# Reading a nanobody interface on an ABM domain

Two prolines sit side by side on this target, just past the end of a helix, and they make a stiff, greasy ledge with very little to offer a hydrogen bond. Beside them runs the helix, with a leucine facing outward. On the other side is a strand carrying an arginine and an aspartate, so one binder has to satisfy both oily and charged ground.

The target is an ABM domain-containing protein, and the sequence may be one domain of it.

Target sequence: MDGTGRIGRLMMMRAQPGRGSELADALVRVAEGLRGFPGCELYLVSQDRSAPDTVRVTEVWADEAAAQAALAAPAADSTAPSVNDVLAMLAGPPERVDVVPLGGVGAGDAGR

The binder is a nanobody of 112 residues, numbered straight along the chain rather than by an antibody scheme.

Starting nanobody: EVQLVESGGGLVQAGGSLRLSCVASGITSIVKFYAWYRQPPGNERDWVATILGGLTKYADSVKGRFTVSRDNAKNTLYLQMNSLEPEDTATYYCWDFNPNIWGQGTLVTVSS

Folding the sequences together gives this model.
């Protein structure tokens, strides 16, 4: 803990075969539902160019409590998929790496 | 704080059966996404089975032989392992997607 309290997550999700773009679209809708959510500093969805069924999410949160509140919250948009809807599209469990955000360009102003 | 404790491992002859348990203590996730993994000696951890609510998925190597289930009232995840083979020898870990925690593992040894 070096004074910021920020946390990061690197998520890799492998969709069921042929459903990569559907998964990516669903995750973008999740990201759109997080607009203005307290403590959400980055939620970037990326589809792997060479493996379109693989989708990655880079997350930065102000603290663990903000990240937990986002998972516990009802969908902010009634058309946005739930966490369970997303997980049901996967071929296996997501891979999650918890990280400490150190800084950078484009991750909001936290840490500047 | 949530802890996961696996039990039920041991030595069994090929063709035998074991039932593993994973008991969660503390506050568990409202996201009911759990998995079993295994780590064969000298190898990386491999996914075995996933349960999401009532939906189950299995690695090809265990389909038809292993069954994952959960008793929500007891906060206990189970893995019923039938028709065990020497290749099933591994330390078995349970995993709770949120808050992304692992048990300490239970060793299963299948002898010929």
């Amino acid at each position: 803990m070096d004074g910021t309290g920020r946390i990061g997550r690197l998520m890799m999700m492998r969709a069921q075969p042929g459903r990569g773009s559907e998964l990516a679209d669903a995750l973008v809708r999740v990201a759109e539902g997080l607009r203005g959510f307290p403590g959400c500093e980055l939620y970037l969805v990326s589809q792997d160019r060479s493996a379109p069924d693989t989708v990655r999410v880079t997350e930065v949160w102000a603290d663990e409590a903000a990240a937990q509140a986002a998972l516990a919250a009802p969908a902010a948009d009634s058309t946005a998929p739930s966490v369970n809807d997303v997980l049901a599209m996967l071929a296996g469990p997501p891979e999650r790496v918890d990280v400490v955000p150190l800084g950078g360009v484009g991750a909001g102003d936290a840490g500047r | 704080e949530v802890q996961l404790v696996e039990s039920g491992g041991g030595l069994v002859q090929a063709g035998g059966s074991l039932r593993l348990s994973c008991v969660a203590s503390g506050i568990t996730s409202i996201v009911k996404f759990y998995a079993w993994y295994r780590q064969p000696p000298g190898n990386e951890r491999d996914w075995v089975a996933t349960i999401l609510g009532g939906l189950t998925k299995y690695a090809d190597s265990v389909k038809g032989r292993f069954t994952v289930s959960r008793d929500n009232a007891k906060n206990t995840l189970y893995l019923q392992m039938n028709s065990l083979e020497p290749e099933d020898t591994a330390t078995y870990y349970c995993w709770d997607f949120n808050p992304n925690i692992w048990g300490q593992g239970t060793l299963v040894t299948v002898s010929s």

The prolines are the target's Pro93 and Pro94, the helix leucine is Leu87, and the strand pair is Arg96 and Asp98. At the start, the nanobody's Phe33, Tyr37, Trp47 and Trp95 all met the ledge. Its Asn98 and Asn100 reached Gln68 and Asp98 of the target.

Everything here is computed: the structures are models, and each binding change reflects how a structure prediction model rated that variant's interface, not a laboratory measurement. Each round altered the template, meaning the best design so far.

## The first loop, over the leucine and the prolines

The first round put leucine in place of Phe33 and leucine in place of Pro99. Phe33, in the nanobody's first loop, lay against the target's Leu87, Pro93 and Pro94; Pro99, in the third loop, only grazed Arg96. Against the target, the double variant was predicted to perform on par with the template, which stayed in place. Leu33 kept Leu87 but let go of both prolines, and Tyr37 lost Pro93. In exchange, Leu52 reached Asn84 and the backbone of Asn98 hydrogen-bonded to Arg96. These gains and losses may have roughly cancelled.

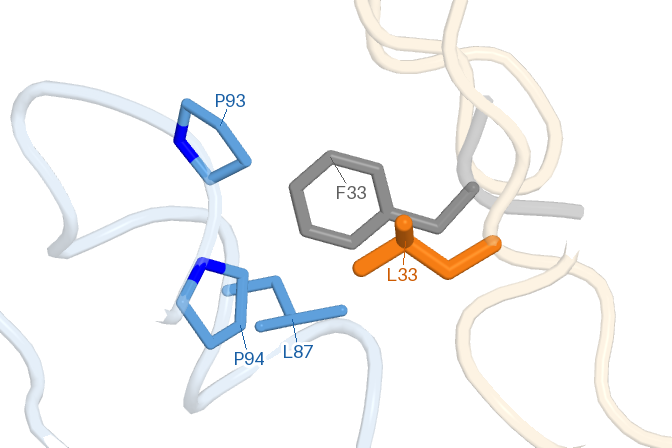
Leucine (orange) in place of the nanobody's Phe33 (gray), with Leu87, Pro93 and Pro94 of the target in blue. Each close-up shows one of several predicted models, with close polar atoms joined by dashes; only those that persist from model to model count as bonds in the text.

The next round paired glycine in place of Phe33 with leucine in place of Asn98. Phe33 covered Leu87 and the prolines, while Asn98 hydrogen-bonded to the target's Gln68. The computed verdict on the pair was sharply reduced binding, and the template was kept. The model gave no trustworthy placement for either new residue. Glycine has no side chain to cover a greasy patch, and leucine cannot hydrogen-bond to Gln68; either loss could have contributed.

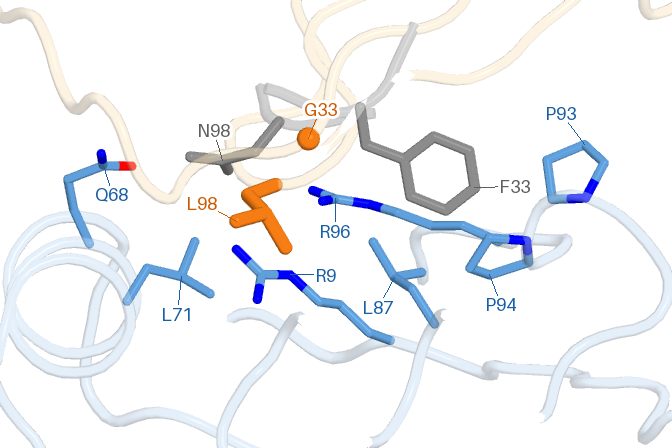
Glycine in place of Phe33 and leucine in place of Asn98, near Leu87, Pro93, Pro94, Gln68 and Arg96 of the target.

Then came tyrosine in place of Ile30 and valine in place of Pro99. Ile30, also in the first loop, rested on the target's Ala72, and Pro99 still made only slight contact with Arg96. Of the two, the template and the variant, the better predicted binder was the template, by a plain margin. Neither new side chain was placed with confidence. Tyrosine is larger than isoleucine and carries a polar hydroxyl, which may suit the small, oily Ala72 poorly, but the valine could have mattered too.

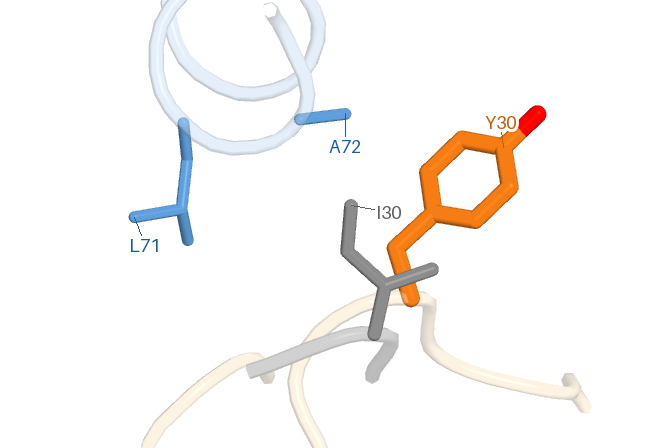
Tyrosine in place of the nanobody's Ile30, beside Leu71 and Ala72 of the target.

## The second loop, along the helix

This round made a single change, histidine in place of Leu52. Leu52, in the second loop, packed against the target's Leu87. Histidine here was predicted to improve binding, and by a wide margin, so it became part of the template. His52 still packed on Leu87, and it added both packing and a hydrogen bond to Asn84. Thr50 also came to rest on Pro93. A likely reason is that histidine can be polar toward Asn84 while its ring still covers the leucine.

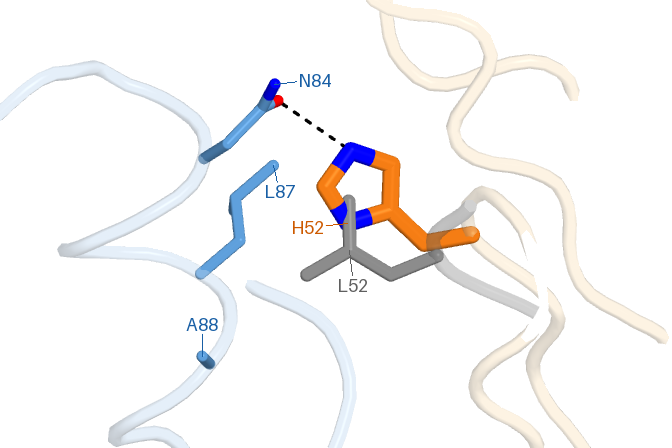
Histidine in place of the nanobody's Leu52, facing Asn84, Leu87 and Ala88 of the target.

## The first and third loops together

Glycine in place of Phe33 returned, this time with tyrosine in place of Phe97. Phe33 still covered Leu87 and the prolines. Phe97, in the third loop, packed on the target's Met11, Pro94 and Arg96, and its backbone hydrogen-bonded to Arg96. The complex with this variant was predicted to bind much less tightly than the template, which was retained. Neither new residue had a dependable position. The missing side chain at 33 may again have exposed the greasy patch, though the tyrosine's share is unknown.

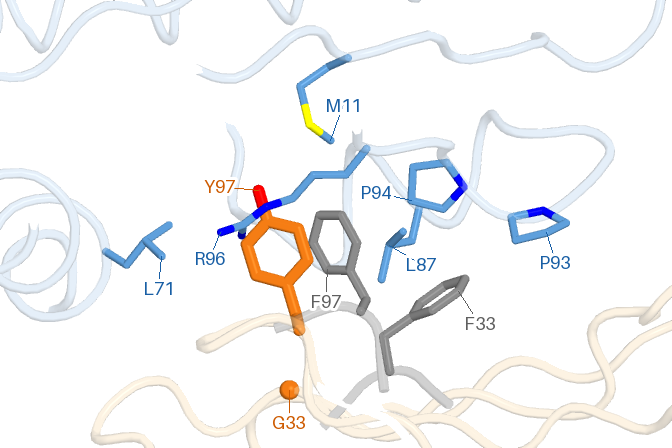
Glycine in place of Phe33 and tyrosine in place of Phe97, near Met11, Leu87, Pro93, Pro94 and Arg96 of the target.

The following round tried tryptophan in place of Phe33 and glutamate in place of Asn98. Phe33 had its usual three partners, and Asn98 now made only light contact with Gln68, Leu71 and Arg96. By the model's estimate, the mutant should bind the target far less avidly than the template, so the template stood. With no reliable pose, the contacts cannot explain this. Glutamate's charge is opposite to that of Arg96, so charge alone would not have foretold the drop; tryptophan's extra bulk is one possible cause.

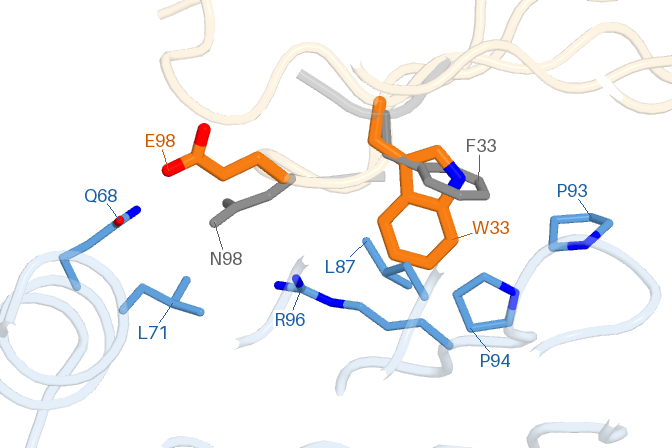
Tryptophan in place of Phe33 and glutamate in place of Asn98, laid onto the earlier design's pose near Leu87, Pro93, Pro94, Gln68 and Arg96 of the target.

## The helix face, from both sides

Next were aspartate in place of Gly54 and phenylalanine in place of Leu55, neighbors in the second loop. Neither original residue held a steady contact with the target. Against the target, the variant was predicted to perform on par with the template, which carried on unchanged. Phe55 did settle on Leu87 and Ala88, and His52 touched Val83. But His52 stopped packing on Asn84, Val31 left Val83, and Thr50 left Pro93. The new aromatic contact was probably offset by those losses.

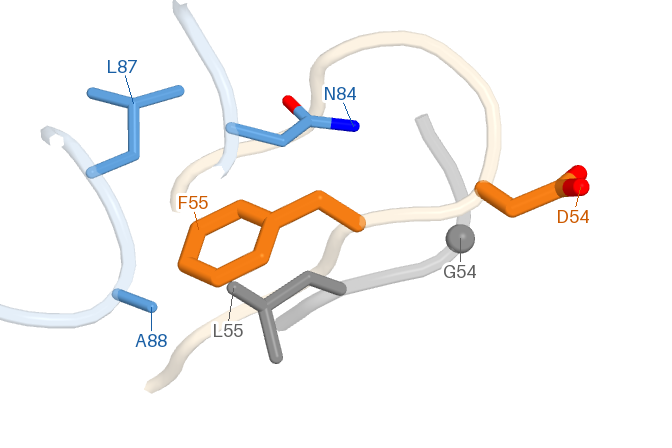
Aspartate in place of Gly54 and phenylalanine in place of Leu55, by Asn84, Leu87 and Ala88 of the target.

Two phenylalanines followed, in place of Val31 and in place of His52. Val31 packed on the target's Leu71 and Val83; His52 packed on Asn84 and Leu87 and hydrogen-bonded to Asn84. The predicted verdict on the pair was greatly reduced binding, and the template remained. Phe31 kept both of Val31's contacts, and Phe52 even added Val83. What disappeared was the hydrogen bond to Asn84, which phenylalanine's side chain cannot make, along with Thr50's contact with Pro93. That lost bond is a plausible reason, though the two changes were not separated.

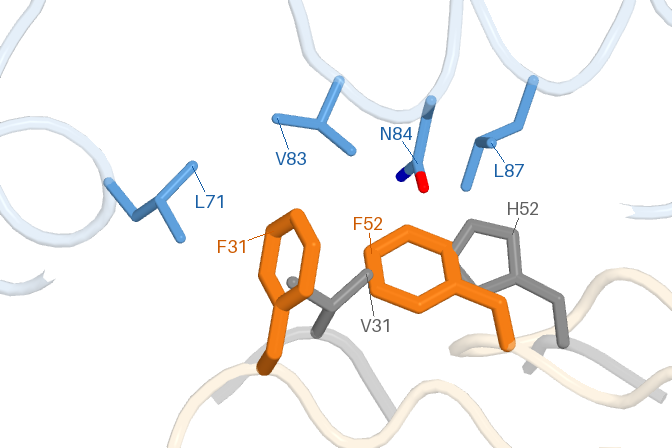
Phenylalanine in place of Val31 and of His52, against Leu71, Val83, Asn84 and Leu87 of the target.

The next pair was glycine in place of Val31 and lysine in place of Asn100. Val31 lay on Leu71 and Val83. Asn100, in the third loop, packed on the target's Arg96 and hydrogen-bonded to Asp98. Of the template and the variant, the better binder was predicted to be the template, by a large margin. Neither replacement was confidently placed. Lysine would bring a positive charge near Arg96, and glycine would give up the oily contact, so either might have hurt.

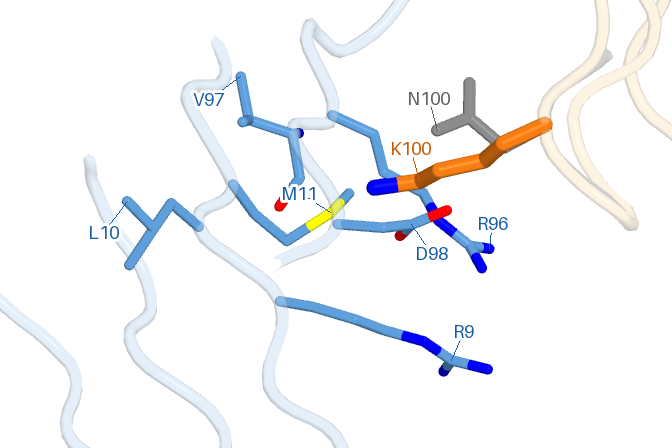
Lysine in place of the nanobody's Asn100, laid onto the earlier design's pose beside Arg96 and Asp98 of the target.

Leucine in place of Phe33 then came back, joined by phenylalanine in place of Leu55. Phe33 touched Leu87 and both prolines, while Leu55 had no steady partner. The pair was predicted to improve binding plainly, and both changes entered the template. Leu33 held Leu87 and Pro94, and Phe55 covered Leu87 and Ala88. Ile30 reached Leu71, His52 reached Val83, and Asn98 hydrogen-bonded to Arg96, while Thr50 lost Pro93 and His52 no longer packed on Asn84. The wider oily cover on the helix may have helped, but the round cannot divide the credit.

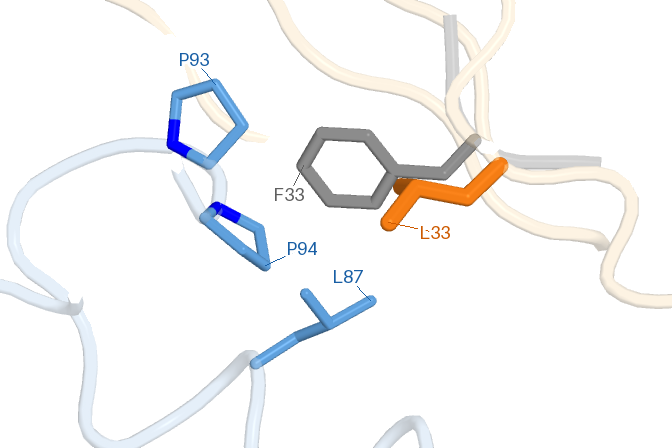
Leucine in place of the nanobody's Phe33, next to Leu87, Pro93 and Pro94 of the target.

## The charged strand, the helix and the ledge

The next round placed glycine at position 55, in place of Phe55, and arginine in place of Asn100. Phe55 packed on Leu87 and Ala88. Asn100 packed on Arg96 and Asp98, and its side chain hydrogen-bonded to Asp98 and to the backbone of Arg96. The complex was predicted to bind far less tightly than the template, which was kept. Arg100 formed a salt bridge with Asp98 but sat close to the like charge of Arg96, and Gly55 touched nothing. His52 and Lys57 also lost their hydrogen bonds to Asn84 and the backbone of Leu90. The salt bridge evidently did not make up for everything else.

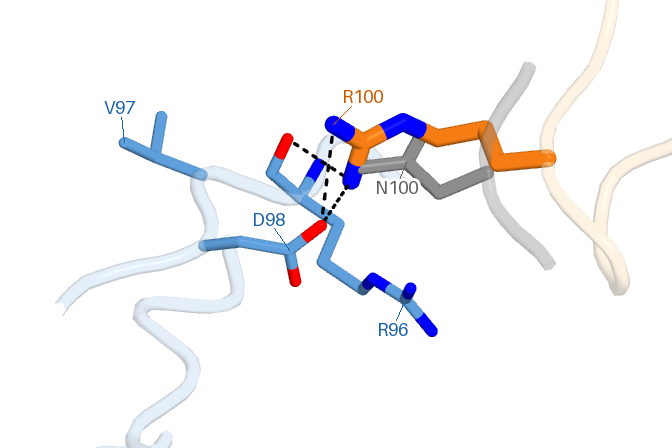
Arginine in place of the nanobody's Asn100, between Arg96 and Asp98 of the target.

Two tyrosines came next, in place of Leu33 and in place of Phe55. Leu33 lay on Leu87 and Pro94, and Phe55 on Leu87 and Ala88. The model expected this mutant to bind the target much less avidly than the template, so nothing was carried forward. Tyr33 touched Leu87 and both prolines, but Tyr55 lost steady contact, and Asn98 lost its hydrogen bond to Arg96. The added hydroxyl may have been unwelcome on the oily helix face at 55.

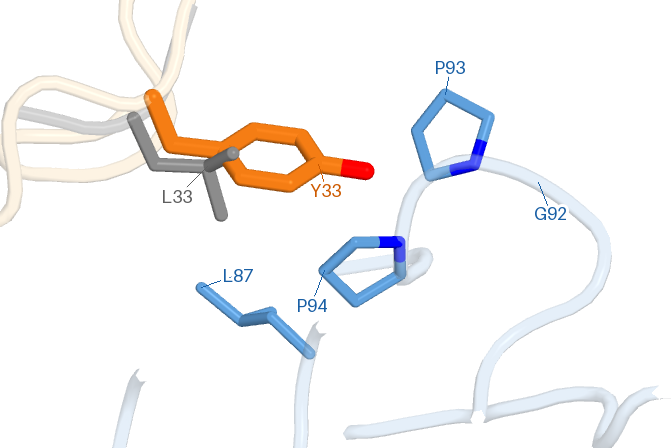
Tyrosine in place of the nanobody's Leu33, over Leu87, Pro93 and Pro94 of the target.

A single change followed, phenylalanine in place of Ala35. Ala35, near the end of the first loop, made only passing contact with Pro93. Against the target, the variant was predicted to perform on par with the template, which was left as it was. Phe35 packed on both prolines, yet Leu33 lost Pro94, Ile30 lost Ala72, and Asn98 lost its hydrogen bond to Arg96. The larger ring seems to have gained ledge contact at its neighbors' expense.

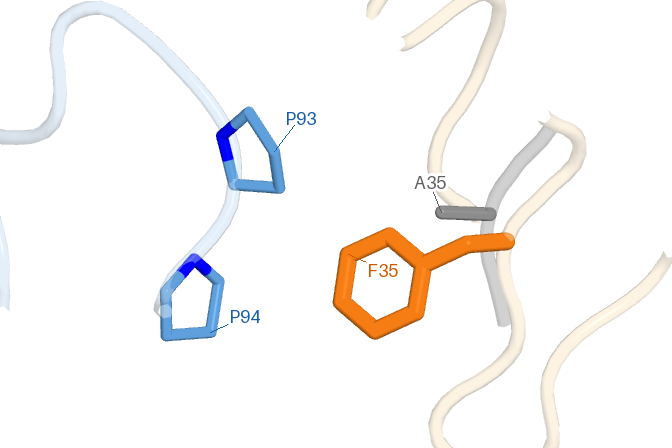
Phenylalanine in place of the nanobody's Ala35, against Pro93 and Pro94 of the target.

## The turn after the helix, and back again

This round combined aspartate in place of Gly54 with glutamine in place of Lys57. Gly54 had no steady contact, and the side chain of Lys57 hydrogen-bonded to the backbone of the target's Leu90. The computed verdict was plainly improved binding, and both changes joined the template. The contacts do not explain the gain: Gln57 made the same hydrogen bond, and Asp54 still touched nothing steadily.

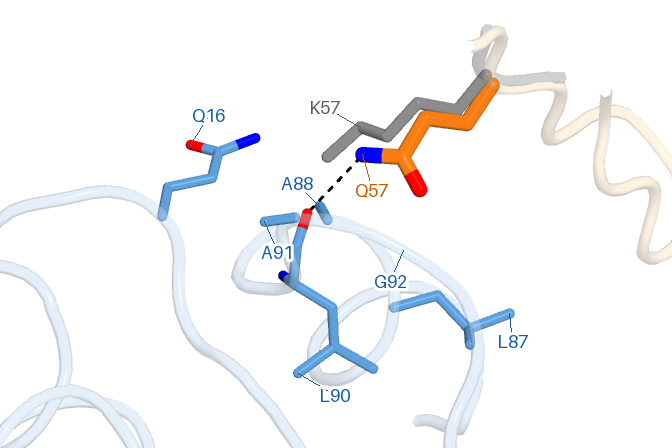
Glutamine in place of the nanobody's Lys57, near Leu90 and its neighbors Ala91 and Gly92 on the target.

Aspartate in place of Leu33 was then tried with arginine in place of Asn98. Leu33 packed on Leu87 and Pro94; Asn98 hydrogen-bonded to Gln68 and Arg96 and packed on Leu71. Of the two, the template was predicted to be much the better binder, and it held its place. Neither new residue was placed reliably. Aspartate would set a charge against greasy ground, and arginine would face the like charge of Arg96, so both are suspects.

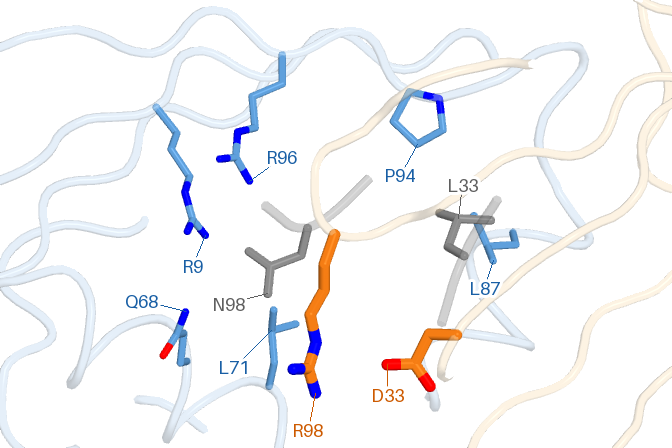
Aspartate in place of Leu33 and arginine in place of Asn98, near Leu87, Pro94, Gln68, Leu71 and Arg96 of the target.

The last round made one change, isoleucine in place of Phe55. Phe55 packed on Asn84, Leu87 and Ala88. Isoleucine was predicted to worsen binding severely, and the template was not altered. Ile55 kept none of those contacts, and His52 lost Val83. Isoleucine is oily too, but it is smaller and has no aromatic ring, which probably left it unable to cover the same surface.

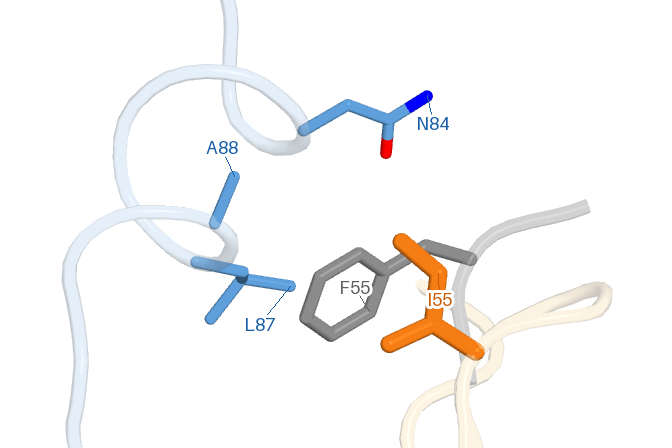
Isoleucine in place of the nanobody's Phe55, by Asn84, Leu87 and Ala88 of the target.

## The final design

The best design overall was the template set by the Asp54 and Gln57 round. It differs from the start by Leu33, His52, Asp54, Phe55 and Gln57, and it was predicted to bind far better than the starting nanobody.

Final nanobody: EVQLVESGGGLVQAGGSLRLSCVASGITSIVKLYAWYRQPPGNERDWVATIHGDFTQYADSVKGRFTVSRDNAKNTLYLQMNSLEPEDTATYYCWDFNPNIWGQGTLVTVSS

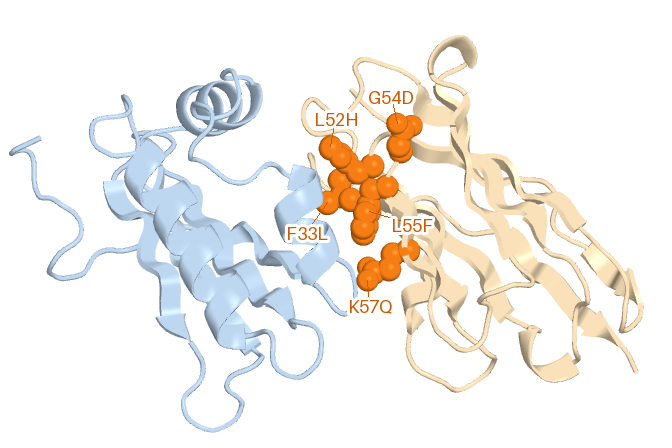
The whole final complex, with the target in pale blue, the nanobody in pale orange, and the side chains that differ from the start as orange spheres.

## What this target wants from a binder

The predictions favor a nanobody whose second loop covers the target's helix. Position 52 wants a ring that can also hydrogen-bond: histidine, tested alone, brought a large gain by engaging Asn84 and Leu87. Position 55 wants phenylalanine. Isoleucine alone was costly there, and glycine and tyrosine appeared only in pairs that fared badly. Position 57 wants a side chain able to hydrogen-bond to the backbone of Leu90, as both lysine and glutamine did.

In the first loop, position 33 favors an oily side chain, leucine or phenylalanine, over Leu87 and the prolines. Glycine, tryptophan, tyrosine and aspartate all sat in losing pairs, so their separate costs are unknown. Isoleucine at 30 and valine at 31 are best left alone on the same cautious grounds. Extra bulk at 35 gained nothing.

In the third loop, the predictions favor keeping Phe97, Asn98 and Asn100. The two asparagines are small, uncharged and able to hydrogen-bond around Gln68, Arg96 and Asp98. Every replacement tried at those three positions belonged to a losing pair, including the positive charges placed near Arg96. The things to avoid, then, are a bare glycine where oily cover is needed, a charge facing the leucine and prolines, and a new contact that costs its neighbors theirs.